# Design review: a nanobody against ornithine decarboxylase

This site on the constitutive ornithine decarboxylase of Pseudomonadota is built largely from loops, where nonpolar side chains lie among glutamines, acidic residues and backbone groups. A binder has to cover the nonpolar surface without burying polar atoms that then have no hydrogen-bond partner. Every structure and outcome here is computed rather than measured.

Target sequence: MDHLVDMLVQFERYVEADAPLSEVLPTVYRKNQQRYAGYTLRQLCQEMHDLYVSFDVKQLQKEMFRQDHFPRVMMNPQDANVEFIRDNVELVPIAQAAGRIAAEGALPYPPGVLCVVPGEVWGGAVQRYFLALEEGINRLPGFSPELQGVYIEKKDHGWKRIFGYMIKP

Starting nanobody: EVQLVESGGGVVQPGGSLRLSCAASGFTSGILVSYWYRQAAGIERELIASIRSDGATGYVDSVKGRFTISRDNSENTMYLQMNSLRAEDTGLYYCATYYFVNGKFGFVWGQGTLVTVSS

Co-folded model of the target and the binder:
């Protein structure tokens, strides 16, 4: 509790001081110097915010995490898990996943809450949320979310895409 | 290793109530979604209720308004409160949990508890 409060106070002080990114996040800066040359923490936070707004991420999260959510299940989660264990699945770009049955849960950090359960159909707000994450992974190197049940692969010219396992038709 | 143990099944008259429990052991972190399924004789197991780690709940139409899924603050035990029970609610009730531990997703079932609704 007290340690977390101290970390948040230090972050706030860095933003108020317009601290250089090279000072606040030196490892990320060194690995991505051309991308972040001359950046401050404030400028980075503004870019992240602008990306968030451009995808309407607050609305997507509201739709994904409704309190009365019941999975739109095309396949019982047990059966989907059995199909996954039996390798009756294929790896599909999330951009092309609409209408496909998820073989694995999809768990991004943040927020650390399951976005898709096995047997559920990909699409809608969840698909668009992961496309926003994909955009962030490409535009903000060094700040990729931790992803479980979905996977990042490089394509032409280093562009990264998010993939998930889907039950074979 | 996660294990689930259901309890609270029994015989009840139509219109009565039962409260089922599902106790998890082995660990309580990494639980992502917990479920109640039911299985009537000669029918495949059907998902009837779910509760996500963020507290979001869901129900099939046939139980909505009569059944309530919940979890205690420790997240060690899940419950199903069943009110206004009907003969068609008779069956084996299973809890199940989808979890993420040691870099792997997993799915585990309990053994089932029998609910009989008869006059």
């Amino acid at each position: 509790m007290d340690h977390l409060v101290d970390m948040l106070v230090q972050f706030e002080r860095y933003v108020e001081a317009d601290a250089p990114l090279s000072e606040v996040l030196p490892t990320v800066y060194r690995k991505n110097q051309q991308r972040y040359a001359g950046y401050t923490l404030r400028q980075l936070c503004q870019e992240m915010h602008d990306l968030y707004v451009s995808f309407d991420v607050k609305q997507l999260q509201k739709e994904m995490f409704r309190q009365d959510h019941f999975p739109r299940v095309m396949m019982n989660p047990q059966d989907a898990n059995v199909e996954f264990i039996r390798d009756n699945v294929e790896l599909v770009p999330i951009a092309q996943a609409a209408g496909r049955i998820a073989a694995e849960g999809a768990l991004p950090y943040p927020p650390g809450v399951l976005c898709v359960v096995p047997g559920e159909v990909w699409g809608g707000a969840v698909q668009r949320y992961f496309l926003a994450l994909e955009e962030g992974i490409n535009r903000l190197p060094g700040f990729s979310p931790e992803l479980q049940g979905v996977y990042i692969e490089k394509k032409d010219h280093g562009w990264k895409r998010i993939f998930g396992y889907m039950i074979k038709p | 290793e996660v294990q689930l143990v259901e309890s609270g099944g029994g015989v009840v008259q139509p219109g009565g109530s039962l409260r089922l429990s599902c106790a998890a052991s082995g660990f309580t972190s990494g639980i992502l979604v917990s479920y109640w399924y039911r299985q009537a004789a000669g029918i495949e197991r059907e998902l009837i209720a779910s509760i996500r780690s963020d507290g979001a709940t869901g129900y099939v139409d046939s139980v909505k308004g009569r059944f309530t899924i919940s979890r205690d603050n420790s997240e060690n035990t899940m419950y199903l409160q069943m009110n206004s029970l009907r003969a068609e609610d008779t069956g084996l009730y299973y809890c199940a949990t989808y979890y993420f531990v040691n870099g792997k997703f997993g799915f585990v079932w309990g053994q089932g508890t029998l609910v009989t609704v008869s006059s």

Numbering is sequential along each chain and follows no antibody scheme. Target residues are always marked as such, and all others belong to the nanobody, whose three variable loops are CDR1, CDR2 and CDR3. Each variant is compared with the parent sequence, the best design up to that point.

## 1. Y98N

The predicted outcome of Y98N for engagement of the target is a large loss. In CDR3, Y98 hydrogen-bonds to the backbone of target G105 and lies against target G105, L114 and P118. With asparagine, the nanobody cannot be placed reliably. Asparagine can form hydrogen bonds, but it probably lacks the reach and nonpolar surface that this spot requires. Y98 stays.

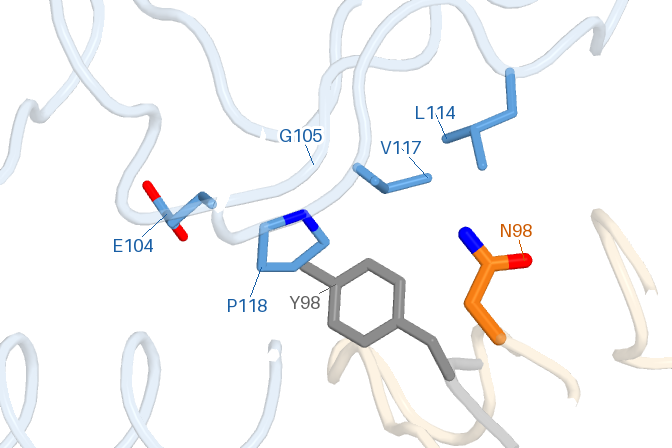
Y98N near target G105, L114 and P118, with the old side chain in gray, the new one in orange and target residues in blue. Throughout, dashed lines are the polar contacts of just the one model drawn; the text counts only contacts that most of the models share.

## 2. S50F/A56L

In our computational screen, S50F/A56L is predicted to weaken binding. Both positions are in CDR2, where S50 grazes target F70 and P71 and A56 rests against target Q67. The variant's binding mode is uncertain. Larger side chains may crowd this stretch of target loop, but neither substitution can be blamed individually, and both are dropped.

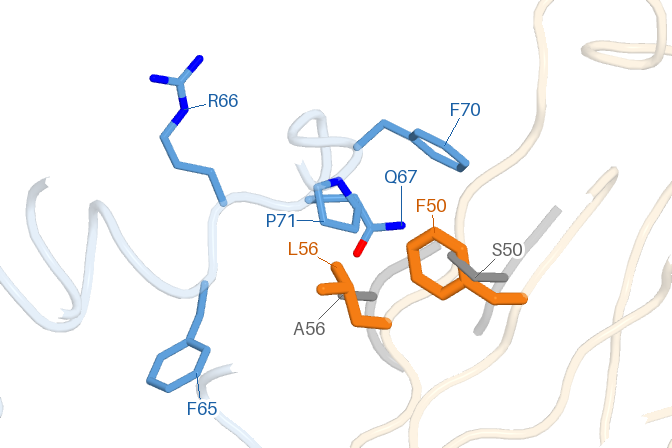
S50F/A56L with target F65, R66, Q67, F70 and P71.

## 3. R52N

Think of R52N as a downgrade to predicted binding. R52 extends from CDR2 to hydrogen-bond with the backbone of target M64 and L114, and it also contacts target F65. The variant yields no dependable complex. The much shorter asparagine likely cannot bridge those two target segments, so the parent sequence keeps arginine.

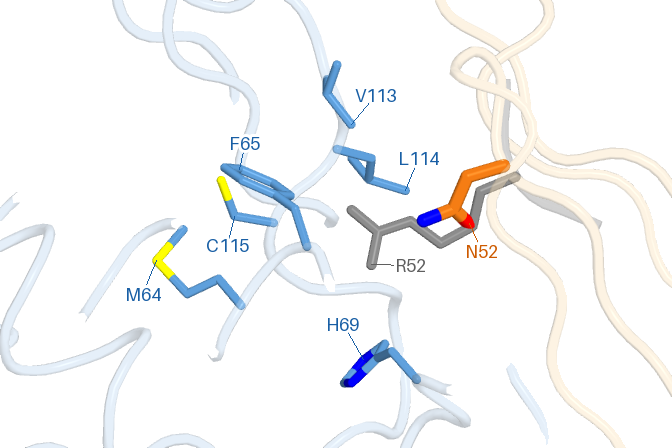
R52N with target M64, F65, V113 and L114.

## 4. F105N

For engagement of the target, the computed result of F105N is a loss. The ring of F105, in CDR3, covers target G105, Q148 and G149. Glycines leave the backbone accessible to a flat ring, and a small polar amide is probably a poor replacement. No clear binding geometry emerges for the variant, and F105 is retained.

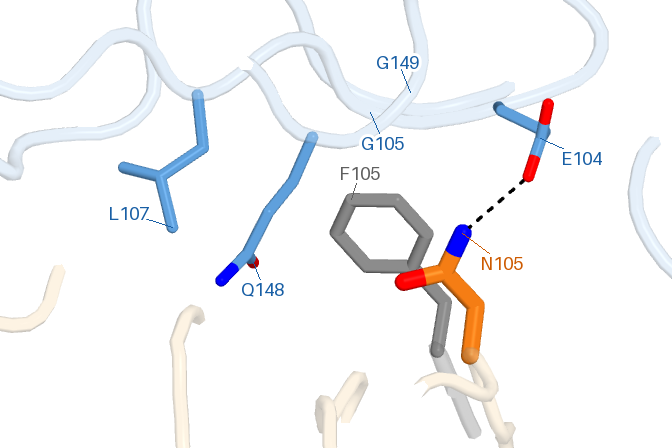
F105N with target G105, L107, Q148 and G149.

## 5. L32M/F107I

L32M/F107I is predicted to weaken binding greatly. L32 in CDR1 meets target L107 and L114, while F107 in CDR3 lies against target P77 and Q78 on a helix. The variant has no trustworthy placement. The more flexible methionine, the missing aromatic ring or both could be responsible, and neither substitution is kept.

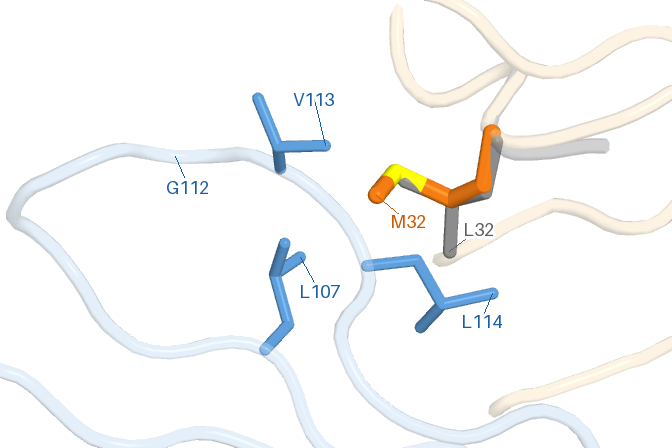
L32M with target L107, V113 and L114, the variant overlaid on the parent's pose.

## 6. F107R

F107R amounts to a major downgrade in modelled binding. It removes the ring that contacts target P77 and Q78, and the nanobody's position becomes uncertain. Proline offers an aromatic ring a compact nonpolar partner, which a flexible, charged arginine probably matches poorly. That reading also fits the variant containing F107I. The parent sequence is unchanged.

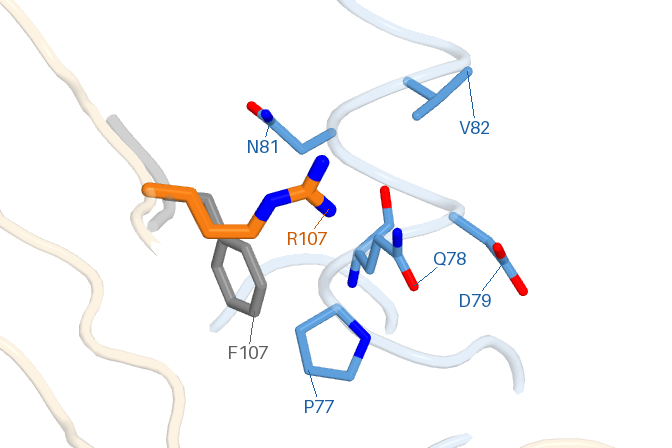
F107R with target P77, Q78 and D79, the variant overlaid on the parent's pose.

## 7. T57R

The predicted outcome of T57R is essentially no change in engagement. T57 in CDR2 forms backbone-to-backbone hydrogen bonds with target Q67 and H69, and arginine preserves the one to target Q67. Because these contacts use the main chain, side-chain identity may matter little here. The substitution is not carried forward.

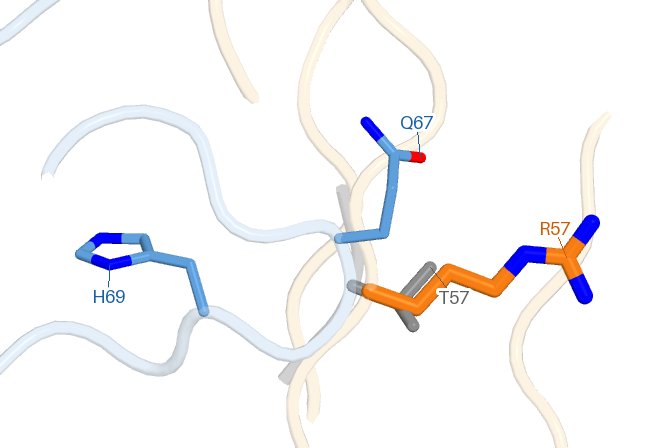
T57R with target Q67 and H69.

## 8. F105T

In the screen, F105T is predicted to weaken binding sharply. The ring over target G105, Q148 and G149 is again removed, and again no reliable complex results. Threonine and asparagine differ in shape, but both are small and polar, which suggests that this position needs a broad nonpolar face. F105 stays.

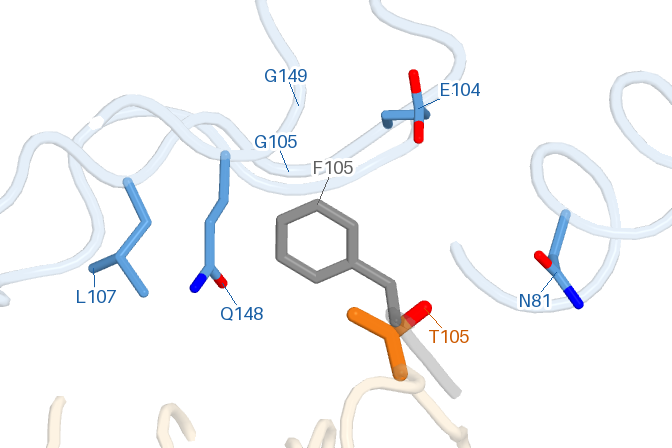
F105T with target E104, G105, L107, Q148 and G149.

## 9. L32Y

Think of L32Y as an upgrade to predicted binding. L32 contacts target L107 and L114, whereas the tyrosine only brushes target L114. Its CDR1 neighbour I31, however, now settles against target L107, Y109 and L114. The benefit therefore seems indirect: tyrosine may favor a loop arrangement that presents isoleucine to this hydrophobic patch. L32Y enters the parent sequence.

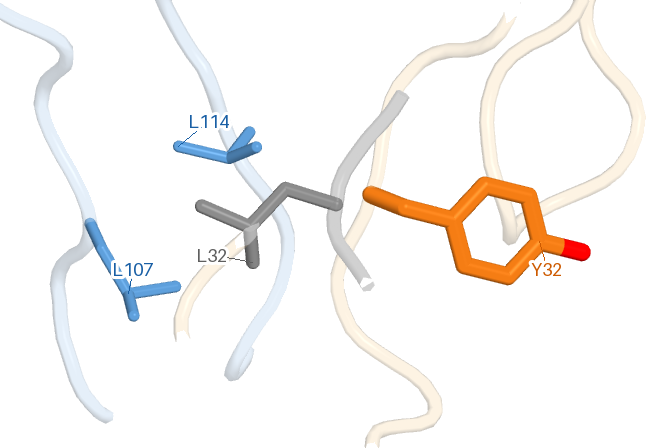
L32Y with target L107 and L114.

## 10. D54F

The computed outcome of D54F for engagement of the target is an improvement. In the current parent, D54 in CDR2 touches target V113 and hydrogen-bonds through its backbone to target Q67. Phenylalanine gives up that bond but contacts both target F65 and V113. A ring plausibly suits these nonpolar neighbours better than a carboxylate, which is costly to remove from water. D54F is carried forward.

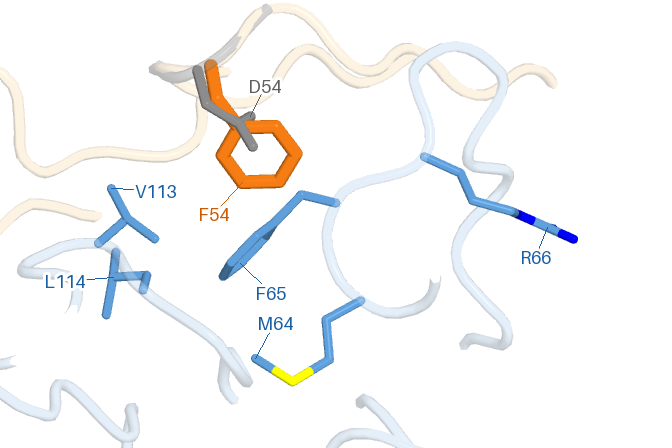
D54F with target M64, F65 and V113.

## 11. Y35L

Y35L is predicted to weaken binding severely. In this parent, Y35 in CDR1 rests against target P77, and with leucine the binding mode is unresolved. The contact between ring and proline may be important in this arrangement of the interface, and the shorter leucine may not reproduce it. The variant is set aside.

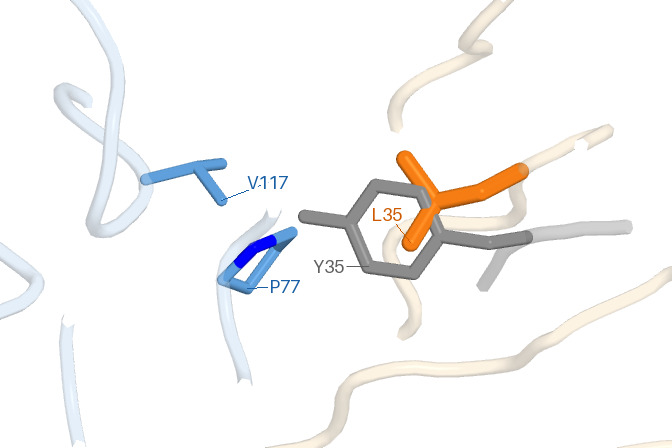
Y35L with target P77 and V117.

## 12. G55N

G55N counts as an upgrade to modelled binding. G55 in CDR2 makes only glancing contact with target Q67, while N55 hydrogen-bonds to it through its own backbone. Nearby contacts shift too: A56 moves from target Q67 to target F65, I31 and S53 gain contact with target V113, and T57 loses its backbone pairing with target Q67. The gain may come from a reshaped loop more than from the amide itself. G55N joins L32Y/D54F in the parent sequence.

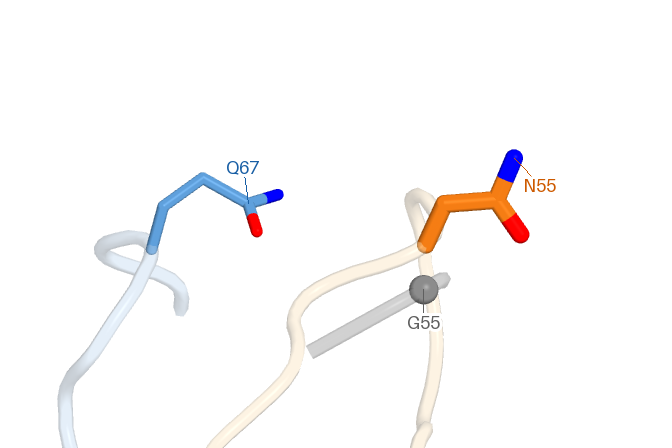
G55N with target Q67.

## 13. S29D

The expected outcome of S29D is no appreciable change in engagement. Neither serine nor aspartate makes a lasting target contact from this CDR1 position, so the added charge probably stays in solvent. The parent sequence keeps S29.

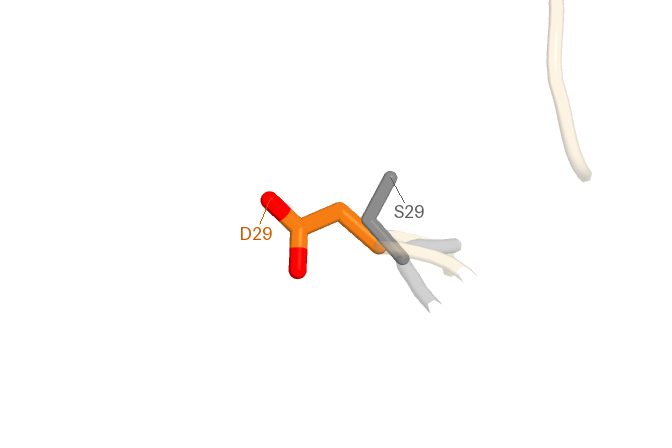
S29D, with no target residue close enough to be drawn.

## 14. Y98I

In our computational screen, Y98I is predicted to weaken binding greatly. Y98 now contacts target P77, G105, L114, V117 and P118. Isoleucine still reaches target P77, L114 and V117, but loses target P118 and G105, including the hydrogen bond to that glycine's backbone. Elsewhere, Y35 gains contact with target P77, while I31 loses target L114 and W109 loses target N76.

Together with Y98N, this suggests that neither polarity nor hydrophobicity alone is enough. Tyrosine supplies both at the necessary length, and it stays.

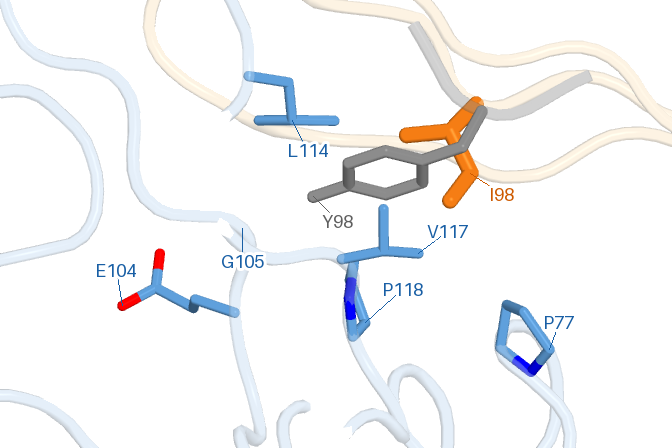
Y98I with target P77, G105, L114, V117 and P118.

## 15. Y35L/S53G

Think of Y35L/S53G as an upgrade to predicted binding. In this parent, Y35 only skims target V117 and E120, and leucine makes no persistent contact. In CDR2, S53 lies against target V113, whereas glycine lightly touches target F65 and V113. F54 gains contact with target P111 and framework K64 with target D68, while framework L47 loses target V73.

Y35L alone gives a large predicted loss in the earlier parent, where Y35 contacts target P77. The tyrosine may have become dispensable since then, or glycine may let CDR2 seat F54 better. The background and the second substitution both differ, so these explanations cannot be separated. Both substitutions are carried forward.

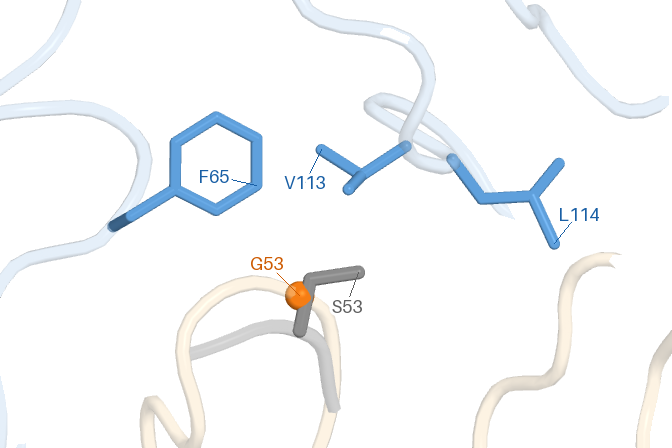
S53G with target F65, V113 and L114.

## 16. V33R

The computed outcome of V33R for engagement is a large loss. V33 in CDR1 sits against target L114 and V117, the same nonpolar surface that Y98 uses. With arginine, no convincing placement is found. A long, charged side chain probably finds too little room and too little water there, and V33 is retained.

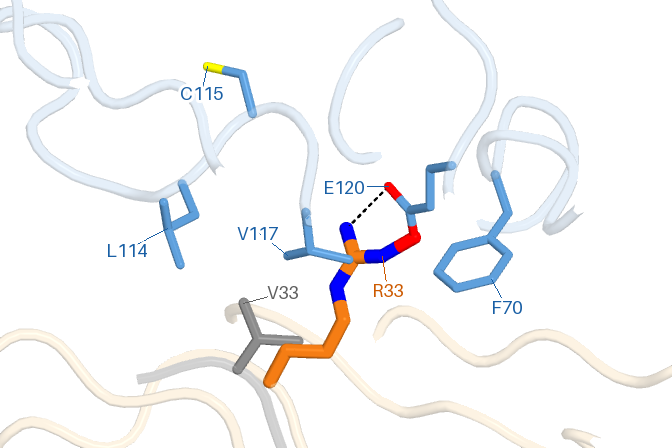
V33R with target L114, C115, V117 and E120.

## 17. T57N

T57N is predicted to leave binding about the same. T57 now hydrogen-bonds to target Q67 through both side chain and backbone, and pairs backbone to backbone with target D68. Asparagine keeps the side-chain bond and the pairing, although the backbone bond to target Q67 disappears, as does the contact between K64 and target D68. As with T57R, retained main-chain pairing may explain the tolerance. The parent sequence stands.

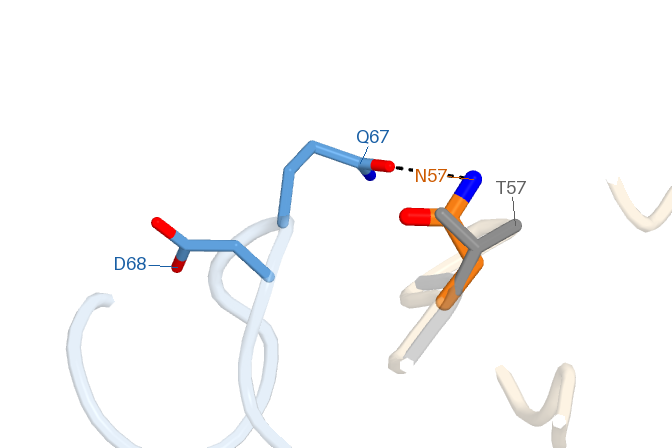
T57N with target Q67 and D68.

## The final design

The best design is variant 15, which carries L32Y/Y35L/S53G/D54F/G55N. Its interface is modelled with confidence, and its predicted binding is far better than that of the starting nanobody.

Final sequence: EVQLVESGGGVVQPGGSLRLSCAASGFTSGIYVSLWYRQAAGIERELIASIRGFNATGYVDSVKGRFTISRDNSENTMYLQMNSLRAEDTGLYYCATYYFVNGKFGFVWGQGTLVTVSS

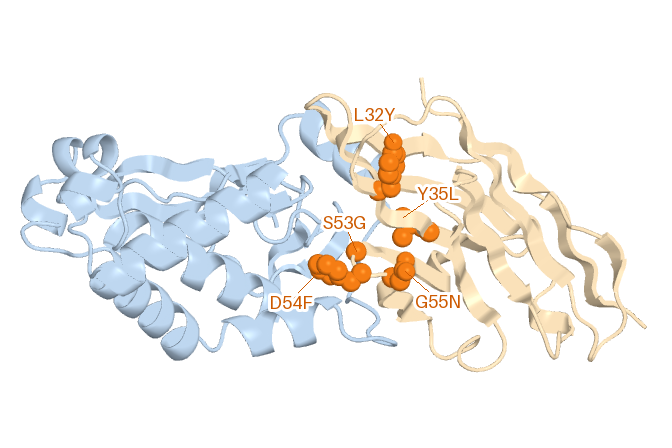
The whole final complex, with the target in pale blue, the nanobody in pale orange and side chains that differ from the start as orange spheres.

## What this target wants from a binder

The predictions favor aromatic residues in CDR3. Y98 covers target L114, V117 and P118 while bonding to the backbone of target G105. F105 lies over target G105, Q148 and G149, and F107 meets target P77 and Q78. Beside them, the compact hydrophobic I31 and V33 of CDR1 cover the patch around target L114. F100 and the framework residues Y37, L47, V60, K64 and W109 also make contacts, but their preferences are untested.

In CDR2, the predictions favor a nonpolar ring at position 54, against target F65, P111 and V113, and arginine at 52, which forms a salt bridge with target E120 in the final model. Positions 55 and 57 use their backbones to engage target Q67 and D68. Asparagine is preferred to glycine at 55, while 57 accepts several polar side chains. Residues with little direct contact, such as Y32, may help by positioning their neighbours.

The predictions disfavor removing the rings at 98, 105 or 107, placing arginine against the nonpolar surface at 33, shortening R52, and enlarging 50 and 56 together. Leucine at 35 is favored only in the later background alongside S53G, so it should not be assumed to transfer on its own.